# Designing a minibinder for a Kwoniella phosphodiesterase

The target is 2',3'-cyclic-nucleotide 3'-phosphodiesterase from Kwoniella.

Target sequence: MTDATKDPAAPPLAAYALWLVPTVPEQREKFQNLINDLASLELPSPIFSPHITLIHPIPLSTRLSDIHSSLKEAIKATSSKHSLEKFTVDLGPAQKGEKYYQSVLSPVSTANEALLTLREEVENVFSLKNLPEYFPHLSLFYGGVSPKRRDEIAKIANEKIGDMGKLEVGEIAIVSCVGTAEKWEVVGREKLE

Starting binder: MVVDAKEWFYSFSKEQRKEMLKAYARFLKRELGLDDDQEDKIDSMSDEEQANLMVKFLSYITP

Here is the predicted structure of the unmutated complex.
């Protein structure tokens, strides 16, 4: 803290998260380029990889092997109800959000049976309690800028990309969200079957 | 297994929990305009009140 006129950085996180991540390289690059472009509008804004959050927070005291085992169980249960190999979600237009880590976001635009089934099985296997209501989305911008500026950024996102389109997901990343966003790292992966 | 956001919060020491809540309260007020006057009250909150506040904050800080 060296500049009295600047707001402090986001407080560090200390948990694991589970992220659905893109499987199609061209889609991953498209959304990564968009995220990077939007962050450049409000320096220094964090850059992060494109994803749809499935769970946060998982205590860091949890053994990674237990997370892997529970994920495999949830994936297997989902696959028995849907022929789940990889699945595609429809993404809606970029819009303003009211939360820091989704201050501009693209929502999953319609009910997606595979996603809802996967989330339900994760809720069952991980016995989720006291978590926020699930709102599946792909975040485009992290930042505490004014509502008006968030609207402007959302408009710019829509102009740059045209149609957000579809996102194919086929893997769940276990992410160590420890510290600020630039320090977060993938520590495990489980492919959808 | 069980993933409970309150148990996640309780995994930190009492002093760490207070520092976390104060840091997030200041941050969310400054960055998002949340005006809840919670920071000044954190030291007098019970453990359960602090956990409830952190669950509220989690909705704003889930990456």
């Amino acid at each position: 803290m060296t500049d009295a006129t600047k707001d402090p950085a986001a407080p560090p996180l200390a948990a694991y998260a589970l992220w659905l991540v893109p499987t199609v390289p061209e889609q991953r690059e498209k959304f990564q380029n968009l995220i990077n472009d939007l962050a450049s509008l409000e320096l220094p804004s964090p850059i992060f990889s494109p994803h749809i959050t499935l769970i946060h927070p998982i205590p860091l005291s949890t053994r990674l092997s237990d997370i892997h085992s529970s994920l495999k169980e949830a994936i297997k249960a989902t696959s028995s109800k849907h022929s789940l190999e990889k699945f595609t979600v429809d993404l809606g237009p970029a819009q303003k959000g009211e939360k820091y880590y989704q201050s501009v976001l693209s929502p999953v635009s319609t009910a997606n049976e595979a996603l809802l089934t996967l989330r339900e099985e994760v809720e069952n296997v991980f016995s989720l309690k006291n978590l926020p209501e699930y709102f599946p989305h792909l975040s485009l911008f992290y930042g505490g800028v004014s509502p008006k500026r968030r609207d402007e950024i959302a408009k710019i996102a829509n102009e740059k990309i045209g149609d957000m389109g579809k996102l194919e997901v086929g893997e769940i990343a276990i992410v160590s969200c420890v510290g600020t966003a630039e320090k977060w790292e993938v520590v495990g992966r489980e492919k959808l079957e | 297994m069980v993933v409970d956001a309150k148990e996640w919060f309780y995994s930190f020491s009492k002093e760490q929990r207070k520092e976390m809540l104060k840091a997030y309260a200041r941050f969310l007020k400054r960055e998002l305009g949340l005006d809840d006057d919670q920071e000044d009250k954190i030291d007098s909150m019970s453990d359960e009140e602090q956990a409830n506040l952190m669950v509220k904050f989690l909705s704003y800080i889930t990456p």

Every structure and binding effect here is a model's computed estimate, not a measurement.

## A5Y + Y24V + T62S

With A5Y + Y24V + T62S, the mutant is expected to bind less well than the reference, meaning the best design so far, which for now is the starting binder. Tyr5 and Ser62 gain hydrogen bonds to the target's Pro57 and His56. But Val24, in helix 2, loses tyrosine's hold on target Pro11 and Leu13 and its hydrogen bond to the Pro12 backbone, which may outweigh those gains.

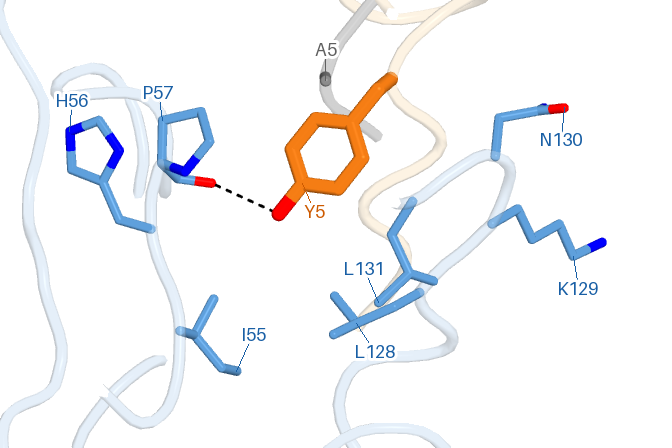
A5Y near target Pro57, Lys129 and Leu131, with the old side chain gray, the new one orange and target residues blue. Dashes in these pictures mark polar contacts in a single prediction; the text counts only contacts that most of the models share.

## V3A + L32M + I61M

Predicted affinity drops with V3A + L32M + I61M. Both methionines keep their predecessors' partners. In the N-terminal loop, however, Ala3 gives up the target's hydrophobic Ile58 and Leu128, plus a backbone hydrogen bond to Lys129, making it the likeliest culprit.

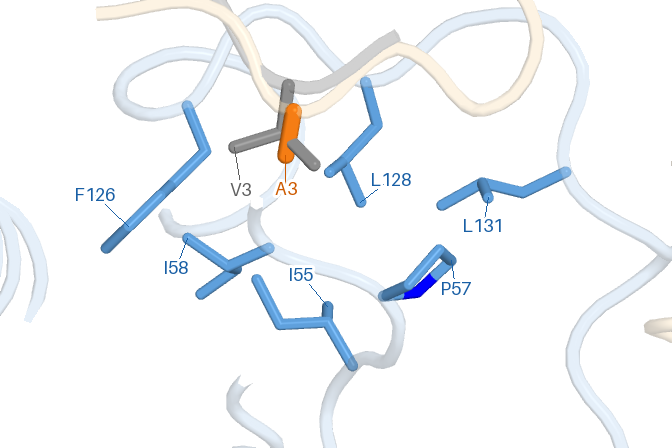
V3A beside target Ile58, Phe126 and Leu128.

## D4S + F27W + E31Q

D4S + F27W + E31Q is likely very detrimental to binding. Ser4 lacks aspartate's hydrogen bond to target Asn130. In helix 2, the bulkier Trp27 loses target Ala9, and Gln31 only grazes Gly144. Any of these could contribute.

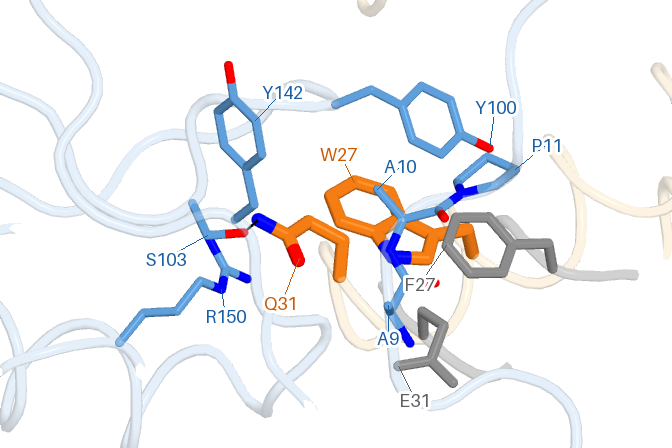
F27W and E31Q near target Ala9, Pro11 and Tyr100.

## I61L

By the model's reckoning, the I61L mutant binds about as well as the reference. This C-terminal loop position rests against target Tyr101 either way, so a similarly sized hydrophobe seems to suffice. The reference keeps isoleucine.

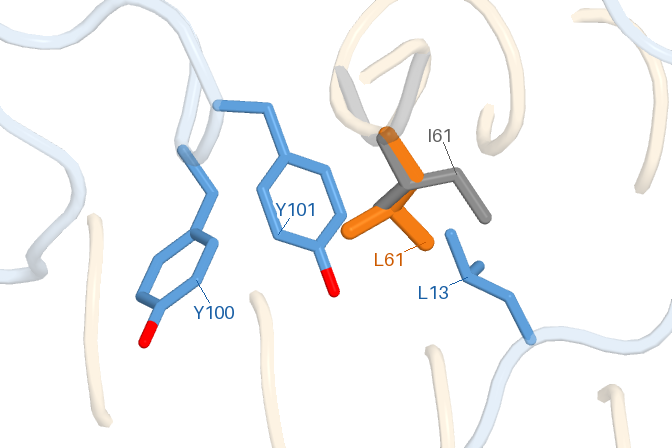
I61L beside target Leu13, Tyr100 and Tyr101.

## Y24A

Were the binder to take on Y24A, the predicted result would be a large loss of binding. Alanine touches target Pro12 but loses Pro11, Leu13 and the hydrogen bond. This lone swap suggests that the proline-rich loop needs tyrosine's broad ring, its hydroxyl, or both.

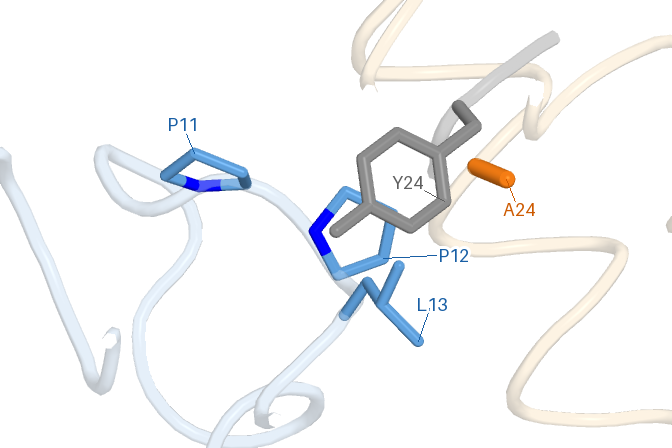
Y24A facing target Pro11, Pro12 and Leu13.

## S59D

S59D is expected to strengthen the complex. In helix 4, serine's backbone hydrogen bond to target Lys99 gives way to a salt bridge, while contact with Pro132 survives. Pairing a carboxylate with that positive lysine plausibly explains the gain, and this mutant becomes the reference.

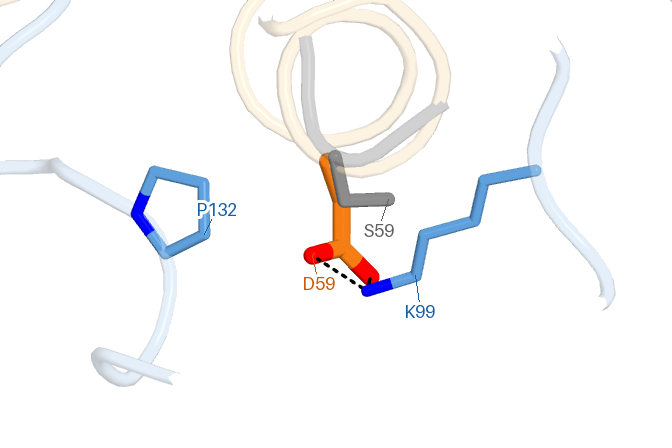
S59D beside target Lys99 and Pro132.

## I61A + P63L

Given I61A + P63L, the mutant should fall short of the reference in predicted binding. Ala61 hardly reaches target Tyr101. Leu63 loses the terminal proline's contacts with target Leu13 and His56, and its backbone hydrogen bonds to Trp19 and Thr53. Both swaps appear to loosen the tail.

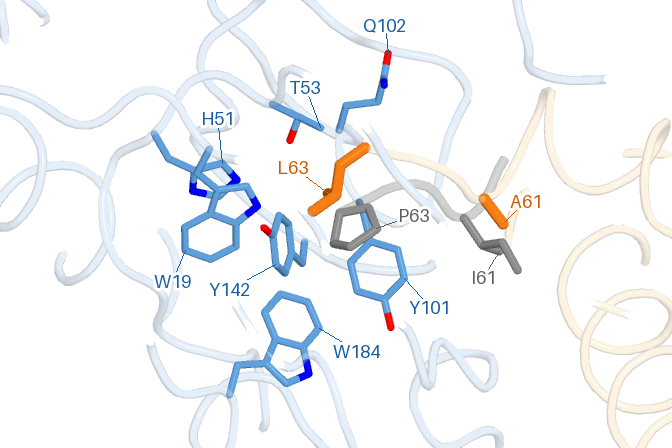
P63L and I61A near target Trp19, Thr53, Tyr101 and Trp184.

## V3L

Modelled affinity is reduced by V3L. Leucine keeps valine's partners and even adds target Ile55, so its contacts don't explain the result. With alanine also in a losing mutant, this site may prefer valine's size and beta-branched shape.

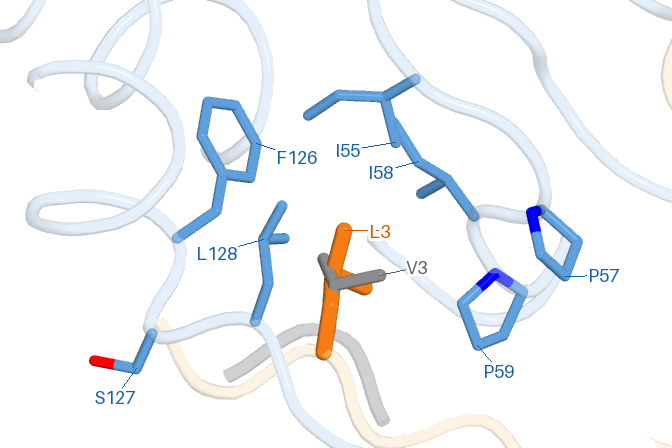
V3L among target Ile55, Ile58, Phe126 and Leu128.

## M1L + Y24E

M1L + Y24E is likely to hurt binding. Leu1 keeps target Thr62 and Phe126 but loses Ile67, Ser70 and the hydrogen bonds to Val125 and Ser127. Glu24 brings a charge to a nonpolar loop, scarcely meeting target Pro11 and dropping tyrosine's hydrogen bonds. Either swap could be responsible.

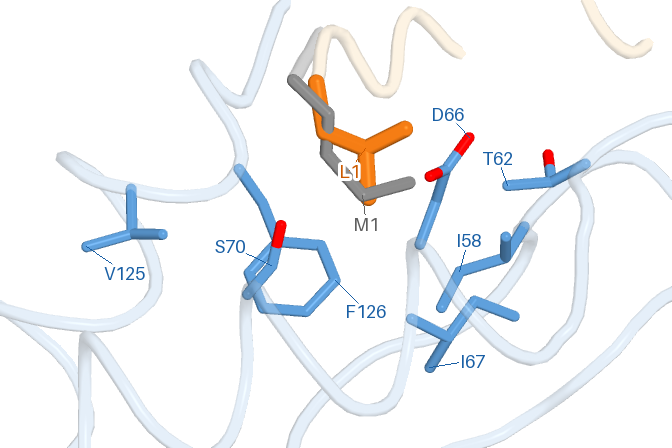
M1L near target Thr62, Ile67, Ser70 and Phe126.

## D4Q + Y24M

The model rates D4Q + Y24M a far weaker binder than the reference. Gln4 no longer engages target Lys129 or Asn130. Met24 is hydrophobic but, like valine and alanine, contacts only target Pro12 and makes no hydrogen bond. Greasiness alone seems a poor substitute for tyrosine, though Gln4 may share the blame.

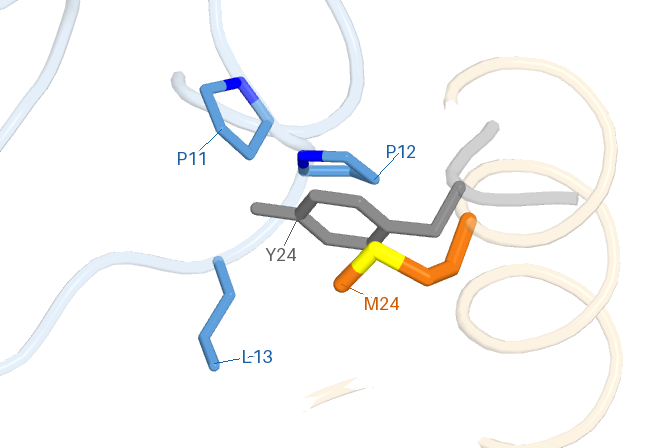
Y24M facing target Pro11, Pro12 and Leu13.

## F12V + E31R

Adopting F12V + E31R would bring a steep predicted loss of binding. The smaller Val12, in a loop, lets go of target Ala14. Arg31 trades its hold on Gly144 for a salt bridge with target Asp7 and a hydrogen bond to Gly143, but also sits near the positive Arg150. Repulsion and lost packing may both matter.

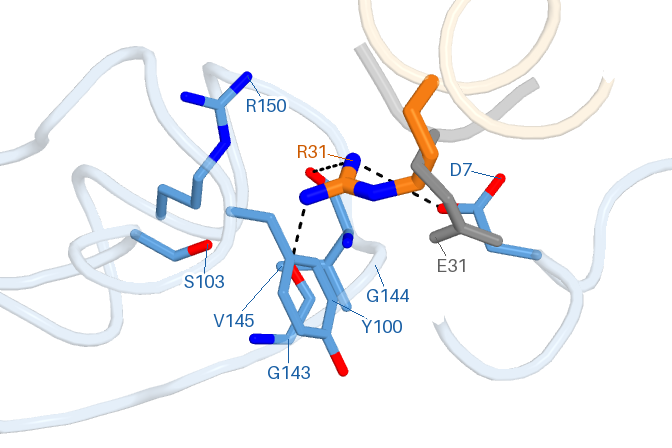
E31R near target Asp7, Gly143, Gly144 and Arg150.

## D4E + A23H + P63F

D4E + A23H + P63F is expected to weaken the complex sharply. Glu4 preserves the hydrogen bond to target Asn130, and His23 still meets Pro11. Phe63 gains target Cys177 but loses His56, Tyr101 and the hydrogen bond to Trp19. Together with the leucine mutant, this hints that compact proline seats the tail better.

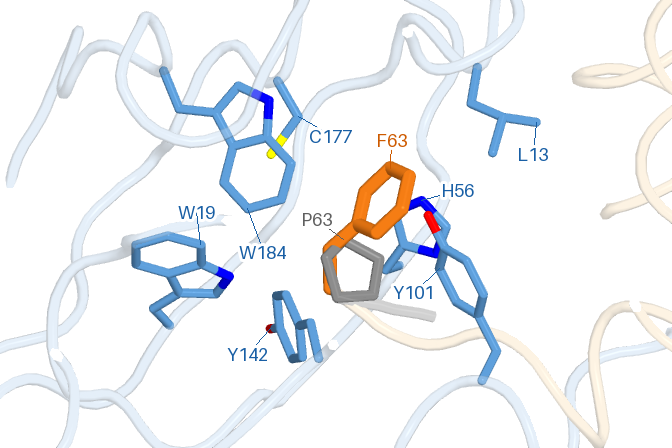
P63F among target Trp19, His56, Tyr101, Cys177 and Trp184.

## A5G + W8Y + I61L

With A5G + W8Y + I61L, the mutant is expected to outbind the reference. In helix 1, Gly5 adds a backbone hydrogen bond to target Asn130 alongside the one to Lys129, perhaps because glycine lets the chains fit closer. Tyr8 reproduces tryptophan's contacts with target Ala14, Ala15, Pro57 and Pro59, and Leu61 stays on Tyr101.

I61L was neutral alone, which points toward the helix 1 swaps without separating them. All three carry forward.

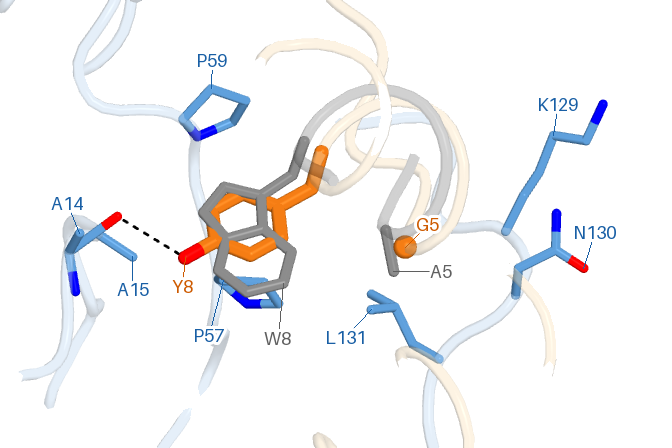
W8Y and A5G near target Ala14, Pro57, Lys129 and Asn130.

## V3Y + F27R + D59I

Predicted affinity falls heavily with V3Y + F27R + D59I. Tyr3 keeps its backbone hydrogen bonds but trades side-chain contact with target Phe126 for Pro59. Arg27 largely abandons the surface that phenylalanine covered, from target Ala9 to Pro11 plus Tyr100. Uncharged Ile59 cannot form the salt bridge with target Lys99. Each is a plausible cost.

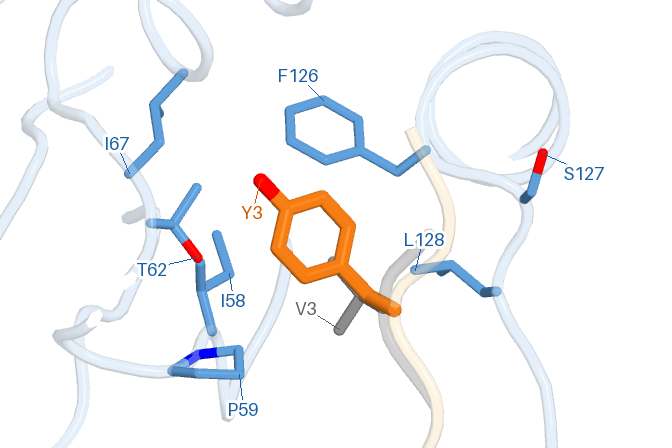
V3Y near target Ile58, Pro59, Phe126 and Leu128.

## A23L + E31V

A23L + E31V is likely beneficial for binding. Both swaps lie in helix 2: Leu23 only brushes target Pro11, as alanine did, and Val31 sits against Gly144, as glutamate did. The contacts offer no explanation, although valine may be cheaper to bury than a charge. This mutant becomes the reference.

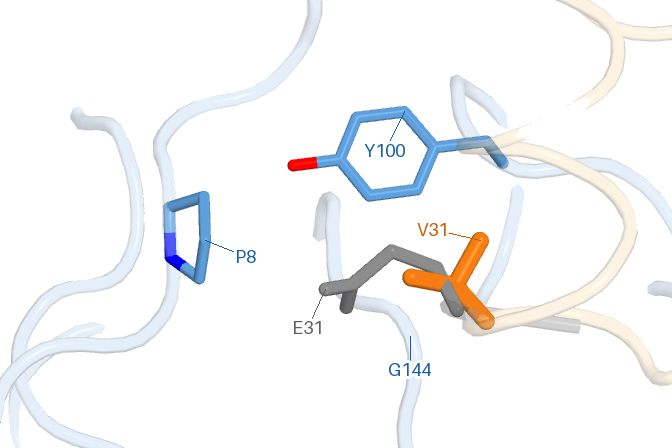
E31V near target Pro8, Tyr100 and Gly144.

## L23G + V55G

By the model's estimate, L23G + V55G binds far more weakly than the reference. Position 23 remains marginal to the interface, while Gly55, in helix 4, loses valine's contact with target Asn130. Glycines within helices also tend to destabilize them, so the binder's own fold may suffer.

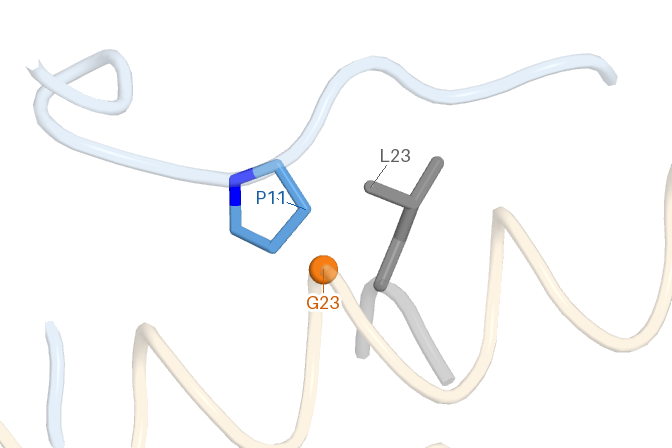
L23G near target Pro11.

## Q38L

Taking on Q38L would leave predicted binding about the same. Neither side chain at this helix 3 position makes lasting contact with the target, which probably explains the indifference. The reference keeps glutamine.

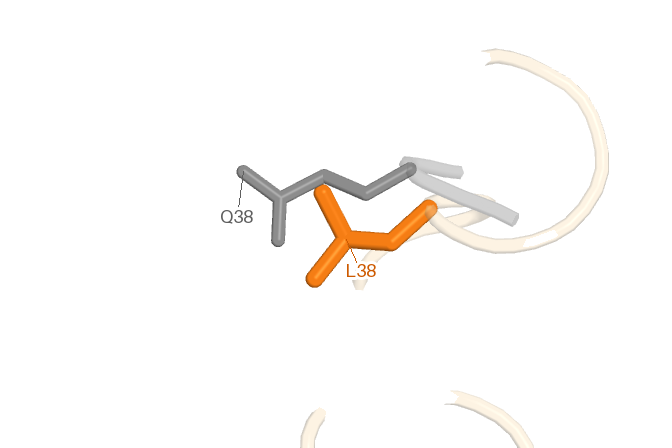
Q38L, with no target residue close enough to draw.

## The final design

The best design overall carries A5G + W8Y + A23L + E31V + S59D + I61L. It is predicted to bind far better than the start, with a confidently modelled interface.

Final binder: MVVDGKEYFYSFSKEQRKEMLKLYARFLKRVLGLDDDQEDKIDSMSDEEQANLMVKFLDYLTP

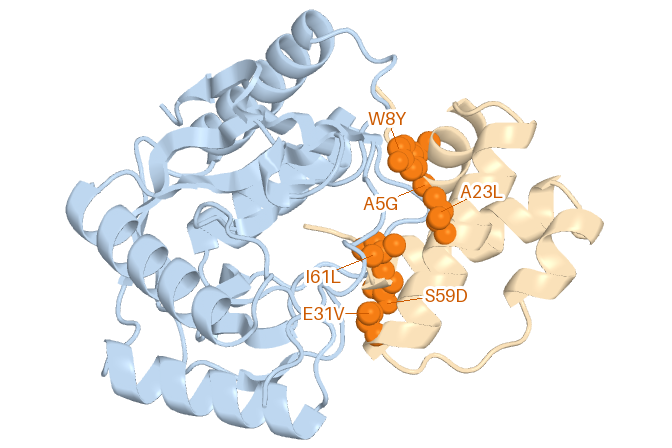
The final complex, with the target pale blue, the binder pale orange and side chains that differ from the start as orange spheres.

## What this target wants

At the binder's N-terminus, the predictions favor Met1 and a compact Val3 against the hydrophobic patch around target Phe126, followed by Asp4 and Gly5 hydrogen bonding to the Lys129–Asn130 stretch. An aromatic at position 8 covers target Pro57 and Pro59.

Along the target's proline-rich N-terminal loop, they favor the binder's aromatic Phe12, Tyr24 and Phe27, with the clearest evidence for Tyr24. Nonpolar Leu23 and Val31 help as a pair.

Toward the C-terminus, they favor keeping Val55, an aspartate at 59 to pair with target Lys99, leucine or isoleucine at 61 against Tyr101, and Pro63 nestled by Trp19 and Trp184.

The predictions argue against replacing Tyr24 or enlarging Val3. More tentatively, since these swaps came in groups, they disfavor bulk at 63, arginine at 27 or 31, and glycine at 23 or 55.